# Which residues help a minibinder hold a TetR-family regulator from Bacteriovoracales?

The target is a transcriptional regulator of the TetR family from Bacteriovoracales.

Target sequence: MKPLNADASKVRRRSRTASEKNEKKKKIVETALNLLFEEQGGELPSVDRIAKSSSVAKGTIYLYFKTKEEIFLYALDVYFKNWFEEICHELRDTGVREAKDFAVCFSRPVLENEQFLKLASMKRMVFQRGLSEDLIRDHKNMIIDGVKSVAGEISKISGRDMVKCEKLIMRCYAVVLGCHYTSYPPRGDLTILSAEERSVLVLNLEEDIHYILKCLWTNFLQENS

Starting minibinder: SSFDFDSDDDFLFMASIIALALSASGSDDEESILRAVNRILNARGYESITEDQLEDFLEDGLF

Backbone model:
């Protein structure tokens, strides 16, 4: 007859260890994102900087992440997965009655998370080096699956084919990134628009994104499939 | 005036041009979108892009 306490203790210890690993992993990633967001240098924080700021030993960080790029890829994966899941959930639940419902649905998960927008704007830097081919492939497959899931919900609402729904998603994402870039350009000497042109186009990130997304949705629903 | 879409700055600049073109386009017709993009690019001193280049850019934005 085995002691009930021994079995319960083993199960609790396993759960606590898994919870502690997840909590430490989240602390590492959160610290890395805070450093990236607060620092204006345009570079990914080093593992040494992340270790110091998180009070996690550098060797412990390397148990979870082989490179600093892996830390930020993990964050991107979490952000994109959550974004796709939230969009799909809203599309299924509300059915999108008006164009403004679509604009809010698509953009809110990104607009409410400045760290997501910052990191998404630096994706090419994250992918420049330090990632295995397997990690890159897994990320691309997650994106493909996410886009297809959202496109499926749009197809149910609109009756339009999957290719057109996927193209709509890609255009809407380009709008989010483009409006963010216009509102917060990364280089002071990059003058895409004159000061006069900027004053004519009064940019509020949320207002501009919602305006364009509403137009895209309205036009998309009016096209014959 | 060529673009390096492996550069975050060039990629984001193009995204801003696409956003502006989409705000002005009256349809989701790909030819109309490309014409609007190229009108804005040409007005800013950049060479026109092809339909394939625009499609590749949009795919690279998520992938």

Nobody has tested any of this at the bench: the structures, contacts and outcomes below are all model predictions.

## Helix 1 and helix 3 near Arg171

The first candidate was L22I/E55Y, made on the starting design. The binder's Leu22, on helix 1, packed against the target's Arg171 and Leu216. Glu55, on helix 3, only grazed the target's Lys167. The model suggested that L22I/E55Y left affinity for the target far lower than before, so the starting design stayed the running best. Ile22 now met Ile212 and Leu216, while Tyr55 had no steady contact. Binder Asp28 also lost its salt bridge with target Arg160. A likely factor is the weaker charge pairing, since Tyr55 lacks the negative charge of Glu55 on a side rich in Lys and Arg.

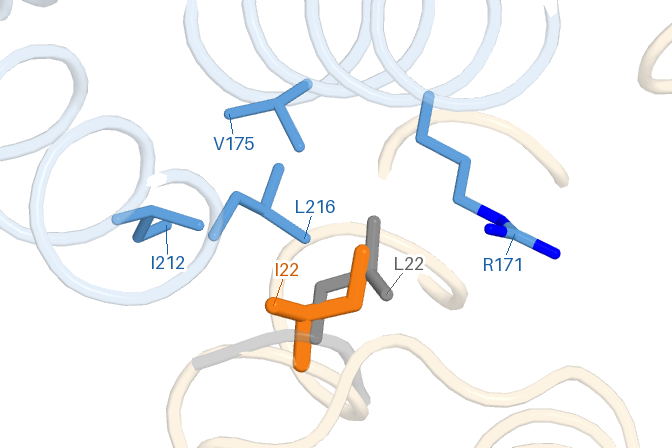
Close-up of L22I, with the old side chain in gray, the new one in orange and the target's Arg171, Val175, Ile212 and Leu216 in blue. Dashes in these pictures mark polar contacts in a single prediction; the text goes by what most predictions agree on, which may be fewer bonds.

## The C-terminal residue and the loop after helix 1

Next came D29Y/F63M, again on the starting design. Asp29, in the loop after helix 1, had no steady contact. Phe63, the binder's last residue, packed on the target's Ile143, Ile144 and Met170. The D29Y/F63M variant's predicted affinity for the target decreased by a large margin, and it was dropped. Tyr29 landed on Asn219. Met63 kept the two isoleucines, added Lys140 and a backbone hydrogen bond to Lys123, but lost Met170. Elsewhere, Phe13 let go of Tyr181, Ala19 of Val175, and Asp28 of its salt bridge with Arg160. Those losses may outweigh the local gains, though the pair can't be split from this result.

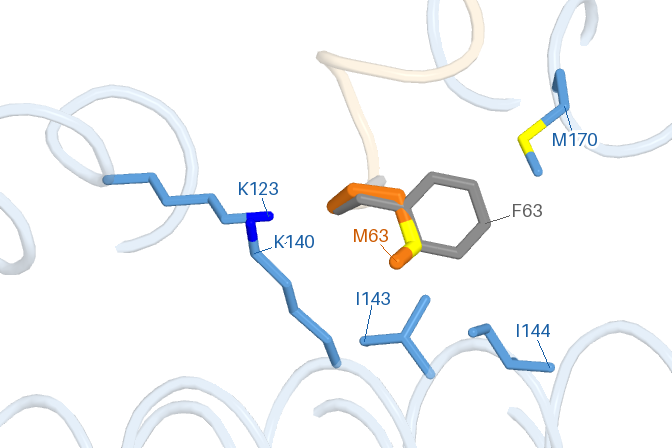
Close-up of F63M with the target's Lys123, Lys140, Ile143, Ile144 and Met170.

A15I/S23Y/F63W put a different side chain at the same end of the binder. In the running best, Ala15 packed on target Leu177 and Ser23 on Ile212, both from helix 1, and Phe63 sat as described above. Provided A15I/S23Y/F63W was present, the binder's hold on the target was predicted to loosen greatly, so it wasn't kept. Oddly, the new residues made more contacts: Ile15 reached Leu177 and Gly178, Tyr23 reached Val200, Tyr211 and Ile212, and Trp63 spread over Phe80, Trp83, Phe84, Ile143, Val147, Ile169, Met170 and Tyr173. Phe13 and Ser16 lost theirs, with Tyr181 and Gly178. Perhaps the added bulk disturbed helix 1, but the contacts don't settle it.

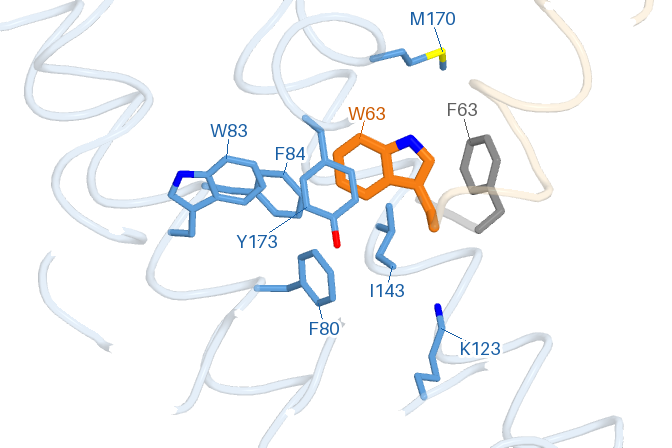
Close-up of F63W with the target's Phe80, Trp83, Phe84, Lys123, Ile143, Met170 and Tyr173.

## The outer and inner faces of helix 1

The F11W/S25Y/R44Y candidate changed three places. Phe11 packed on target Arg124, Ser25 just brushed Asn219, and Arg44 on helix 2 had no steady contact. In this variant, the predicted bond with the target was far weaker than in the running best, which stayed as it was. Trp11 covered Ser121, Arg124 and Leu177, and Tyr44 packed on Leu190 and Leu193. Meanwhile Asp8 lost Met122 and its side chain's hydrogen bonds to the backbone of Arg124 and Met125. One reading is that the larger ring at position 11 cost the binder those polar contacts next door.

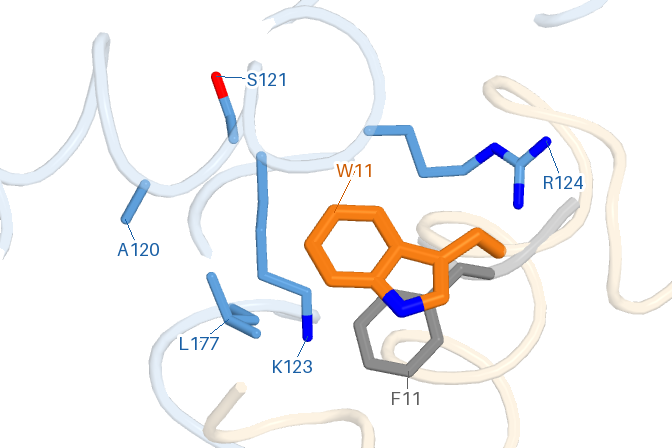
Close-up of F11W with the target's Ala120, Ser121, Lys123, Arg124 and Leu177.

A19R/S23P went into helix 1 where it lies close to the target. Ala19 packed on Val175 and Ser23 on Ile212. With A19R/S23P, binding was predicted to weaken severely, and the running best was unchanged. The model couldn't place this variant reliably, so no new contacts can be read from it. Both changes look unfavorable on chemistry alone: Arg brings a charge to nonpolar Val175, and proline tends to disrupt a helix.

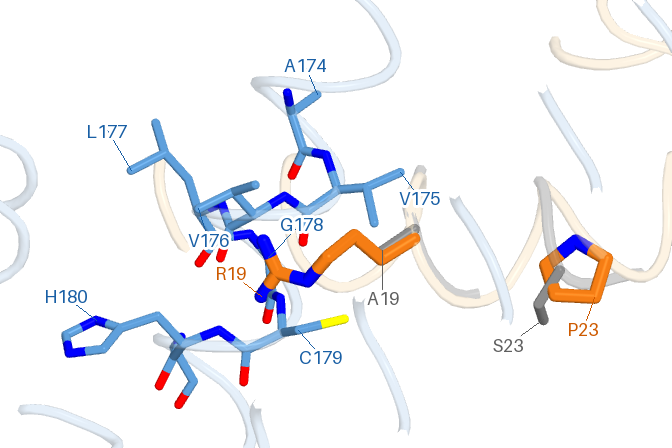
A19R and S23P laid onto the earlier design's pose, with the target's residues from Ala174 to Tyr181.

## Helix 3 beside Met170 and Tyr173

A19K/L62S returned to position 19 and added one on helix 3. Ala19 still packed on Val175. Leu62 packed on Met170 and Tyr173, and its backbone hydrogen-bonded to Lys123. The log entry would read: mut=A19K/L62S vs ref=the running best -> predicted far worse. It was discarded, again without a pose worth trusting. A plausible reason is polarity, with a charge put beside Val175 and a small hydroxyl replacing a greasy side chain at 62.

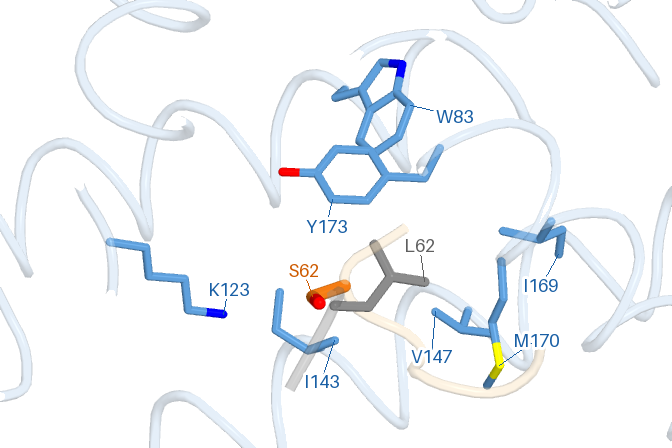
L62S laid onto the earlier design's pose, with the target's Trp83, Lys123, Ile143, Val147, Ile169, Met170 and Tyr173.

L58R/E59I came next on helix 3. Leu58 packed on Met170 and Arg171, and Glu59 on Met170. The model suggested that L58R/E59I left affinity for the target far lower than before, so neither change was carried forward. Arg58 hardly made contact with Met170 or Arg171, and Ile59 had no steady partner. Ile33 lost Arg171 too, while Asp28 traded its salt bridge with Arg160 for one with Arg171. Like charges at Arg58 and the target's Arg171 probably didn't help.

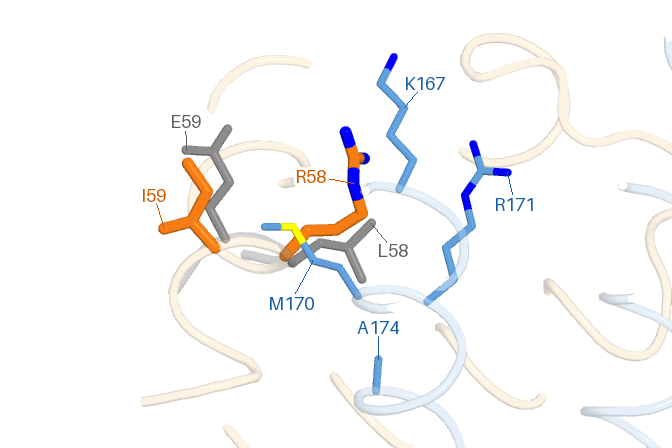
Close-up of L58R and E59I with the target's Lys167, Met170, Arg171 and Ala174.

S7E/L62K tried another polar residue at 62. Ser7 had only a fleeting contact with Arg124, and Leu62 had the partners already listed. The S7E/L62K variant's predicted affinity for the target decreased sharply, and the starting design remained the running best. No dependable pose emerged. As an inference, a charged Lys62 suits poorly a spot lined by Met170 and Tyr173.

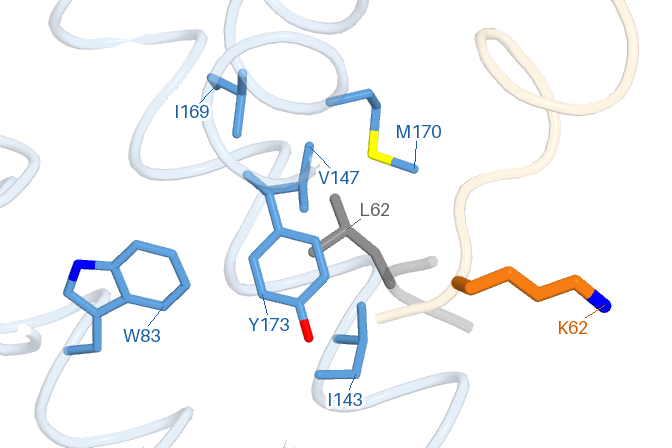
Close-up of L62K with the target's Trp83, Ile143, Val147, Ile169, Met170 and Tyr173.

## The C-terminus again, with the Asn219 loop

G26K/F63M paired the earlier Met63 with a new partner. Gly26 merely skimmed Asn219, and Phe63 packed on Ile143, Ile144 and Met170. Provided G26K/F63M was present, the binder's hold on the target was predicted to tighten, and this candidate became the running best. Met63 kept both isoleucines and gained a backbone hydrogen bond to Lys123. Lys26 touched little, but Ser25 gained a backbone hydrogen bond to Asn219, and Asp28 now packed on Asn219 and Phe220 and no longer sat close to the like-charged Glu223. Relief of that repulsion may have contributed. Since F63M had also appeared beside D29Y, its partner evidently matters.

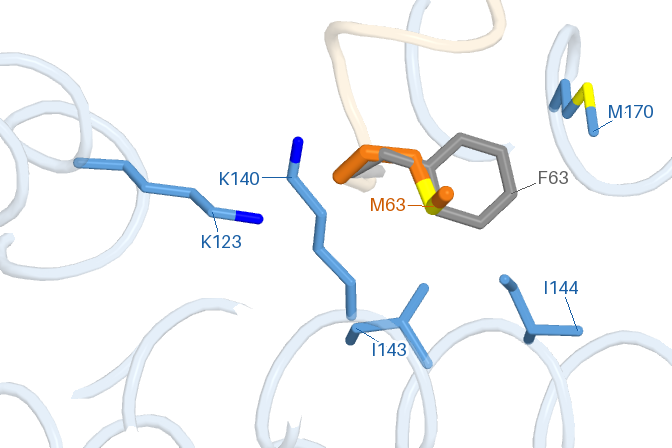
Close-up of F63M, from the variant with G26K, with the target's Lys123, Lys140, Ile143, Ile144 and Met170.

## Helix 1 against Leu177, Gly178 and Tyr181

L12A/A15S/D60L was built on that new running best. Leu12 packed on Ser121, Leu177 and Tyr181, Ala15 on Leu177, and Asp60's backbone hydrogen-bonded to Arg124. In this variant, the predicted bond with the target was far weaker than in the running best, so it was set aside. The model gave no reliable placement. Trimming Leu12 to Ala probably gave up nonpolar cover, though the three changes can't be separated.

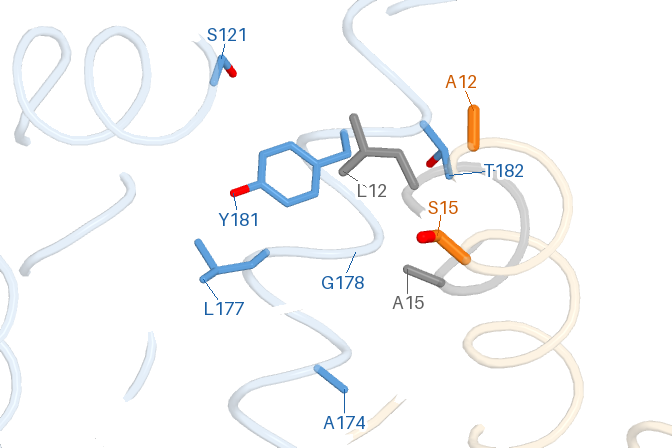
Close-up of L12A and A15S with the target's Ser121, Ala174, Leu177, Gly178, Tyr181 and Thr182.

S16Q/S27D/M63F restored Phe63 alongside two new changes. Ser16 packed on Gly178, Ser27 lightly met Asn219 and Ser225, and Met63 held Ile143, Ile144 and Lys123. With S16Q/S27D/M63F, binding was predicted to weaken heavily, and Met63 stayed. Gln16 reached Gly178 and Tyr181, Asp27 had no steady contact, and Phe63 spread across Phe80, Trp83, Phe84, Ile143, Val147, Met170 and Tyr173. Asp28 lost its salt bridge with Arg160. That loss of charge pairing may be part of the story, but the richer contacts at 63 leave much unexplained.

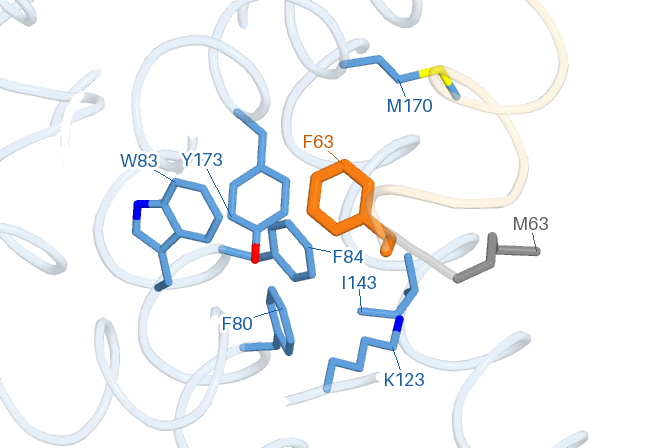
Close-up of M63F with the target's Phe80, Trp83, Phe84, Lys123, Ile143, Met170 and Tyr173.

## Helix 3 and the start of helix 1

D29Q/L58F revisited two positions. Asp29 had no steady contact, and Leu58 packed on Met170 and Arg171. The log line here: mut=D29Q/L58F vs ref=the running best -> predicted far worse. The running best held its place. Phe58 added Ala174 and Gln29 touched nothing, while Phe13, Ala15 and Ala19 lost Tyr181, Leu177 and Val175. The bulkier ring may have cost helix 1 more than it added at 58.

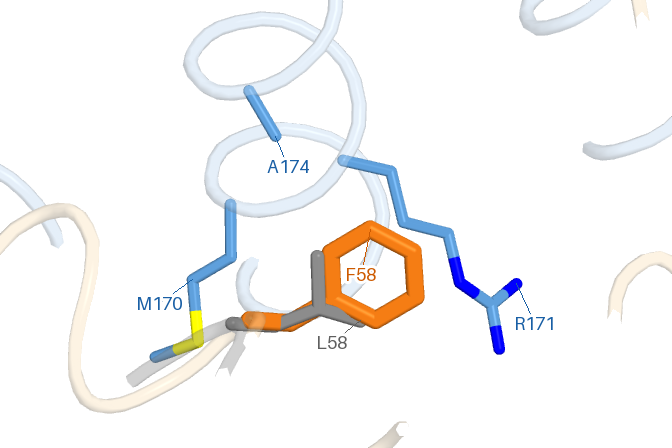
Close-up of L58F with the target's Met170, Arg171 and Ala174.

D8Q/G61L changed one residue on each of helices 1 and 3. Asp8 packed on Met122 and Arg124, and its side chain hydrogen-bonded to the backbone of Arg124 and Met125. Gly61 had only slight contact with Lys123, Arg124 and Tyr173. The model suggested that D8Q/G61L left affinity for the target higher than before, and it became the running best. Gln8's side chain now bonded to the backbone of Ser121, and Asp6 formed a salt bridge with Arg124. Leu61 packed on Tyr173, Ala174 and Leu177, and Leu62 gained Phe80 and Ile143. The extra nonpolar cover from Leu61 is a reasonable explanation, though D8Q came with it.

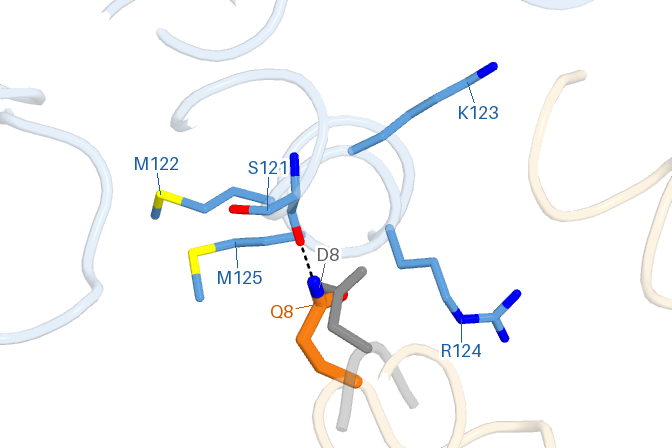
Close-up of D8Q with the target's Ser121, Met122, Lys123, Arg124 and Met125.

## Leu62, Leu22 and the loop by Asn219

S27L/L62F was made on this updated design. Ser27 glanced off Asn219 and Glu223. Leu62 packed on Phe80, Ile143 and Tyr173, with its backbone bonded to Lys123. The S27L/L62F variant's predicted affinity for the target decreased, a plain loss, and it was not kept. Phe62 kept those partners and added Trp83, Phe84, Val147, Ile169 and Met170. Leu27's backbone bonded to Asn219, but Ser25 lost its own bond there and Asp28 lost Phe220. The local contacts alone don't explain the drop.

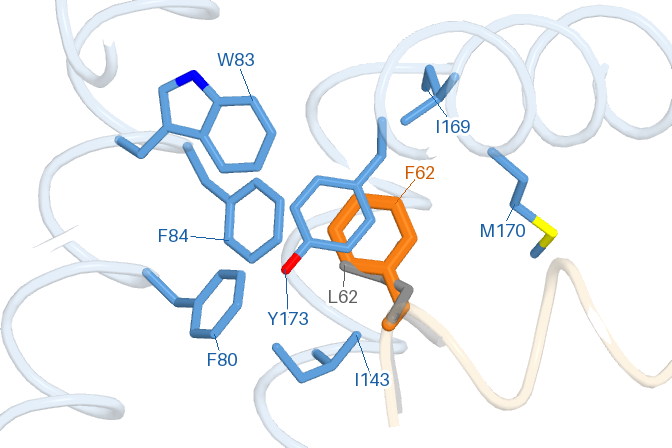
Close-up of L62F with the target's Phe80, Trp83, Phe84, Ile143, Ile169, Met170 and Tyr173.

F5M/S7D/L22A followed. Phe5's backbone hydrogen-bonded to Arg124, Ser7 had no steady contact, and Leu22 packed on Leu216. Provided F5M/S7D/L22A was present, the binder's hold on the target was predicted to loosen, plainly but not drastically, and the running best stood. Met5 kept its backbone bond, Asp7 touched nothing steadily, and Ala22 still met Leu216. The smaller Ala22 probably buried less nonpolar surface.

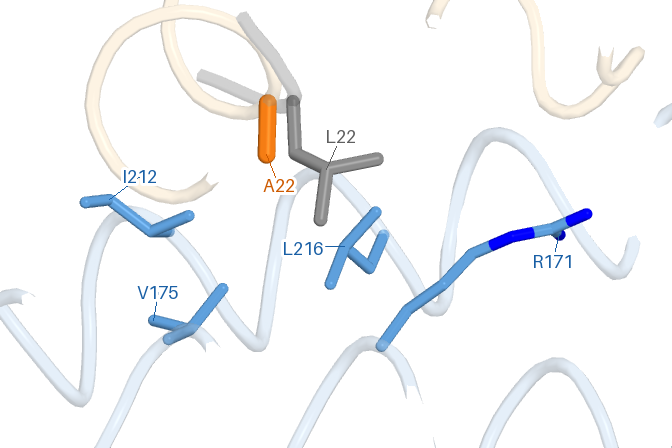
Close-up of L22A with the target's Arg171, Val175, Ile212 and Leu216.

F3I/A24Q/S25M worked around the same loop. Phe3 and Ala24 had no steady contacts, and Ser25's backbone bonded to Asn219. In this variant, the predicted bond with the target was stronger than in the running best, so all three changes were carried forward. Met25 kept the backbone bond, Gln24 made slight contact with Glu197, and Ile3 touched nothing steadily. Arg44 gained a salt bridge with Glu197 and a side-chain hydrogen bond to the backbone of Ile192. That opposite-charge pairing may account for some of the gain.

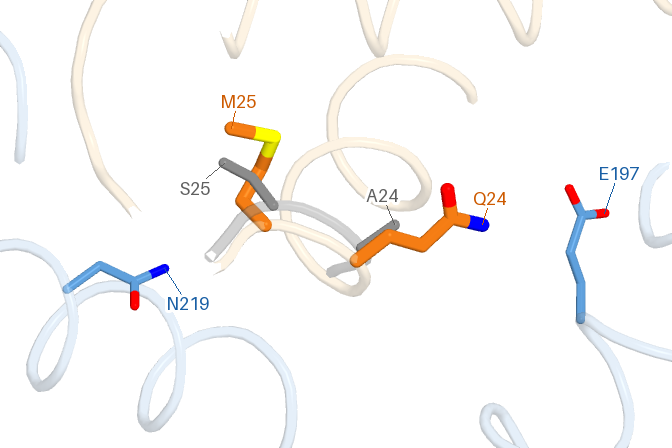
Close-up of S25M and A24Q with the target's Glu197 and Asn219.

## The whole interface

This last candidate was the overall best, predicted to bind far better than the starting design, with a confidently modelled interface. It carries F3I, D8Q, A24Q, S25M, G26K, G61L and F63M.

Final sequence: SSIDFDSQDDFLFMASIIALALSQMKSDDEESILRAVNRILNARGYESITEDQLEDFLEDLLM

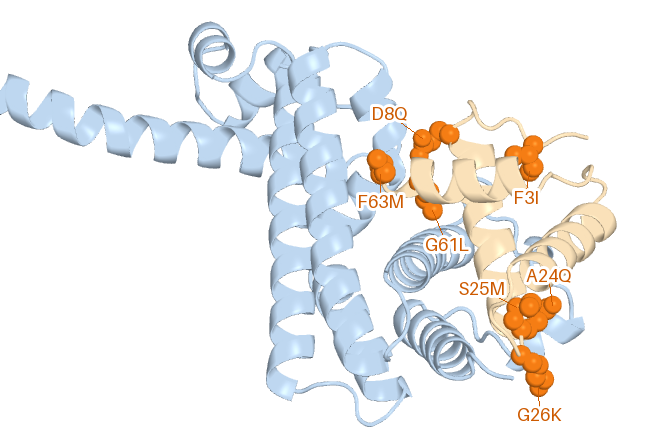
The whole final complex, with the target in pale blue, the binder in pale orange and the side chains that differ from the start as orange spheres.

## What this target wants from a binder

The predictions favor a nonpolar helix 1 with small residues where it runs close: Leu12 by Ser121 and Tyr181, Ala15 by Leu177, Ser16 by Gly178, Ala19 by Val175 and Leu22 by Leu216. Arg and Lys at 19 both sat in heavily losing candidates, as did Ile and Ser at 15.

On helix 3, they favor Leu at 58, 61 and 62, against Met170, Tyr173, Ala174, Leu177, Phe80 and Ile143. At 62, Ser, Lys and Phe all came with losses. At 63, Met looks preferable to Phe or Trp, but it won only beside G26K and lost beside D29Y.

Charge should be matched: acids at 28 and 30 face Arg160, Lys167 and Arg171, Asp6 faces Arg124, and Arg44 faces Glu197. Avoid charged residues in the nonpolar patches, and don't assume a bigger ring is better because it touches more. Every candidate combined changes, so these are leanings rather than verdicts on single residues.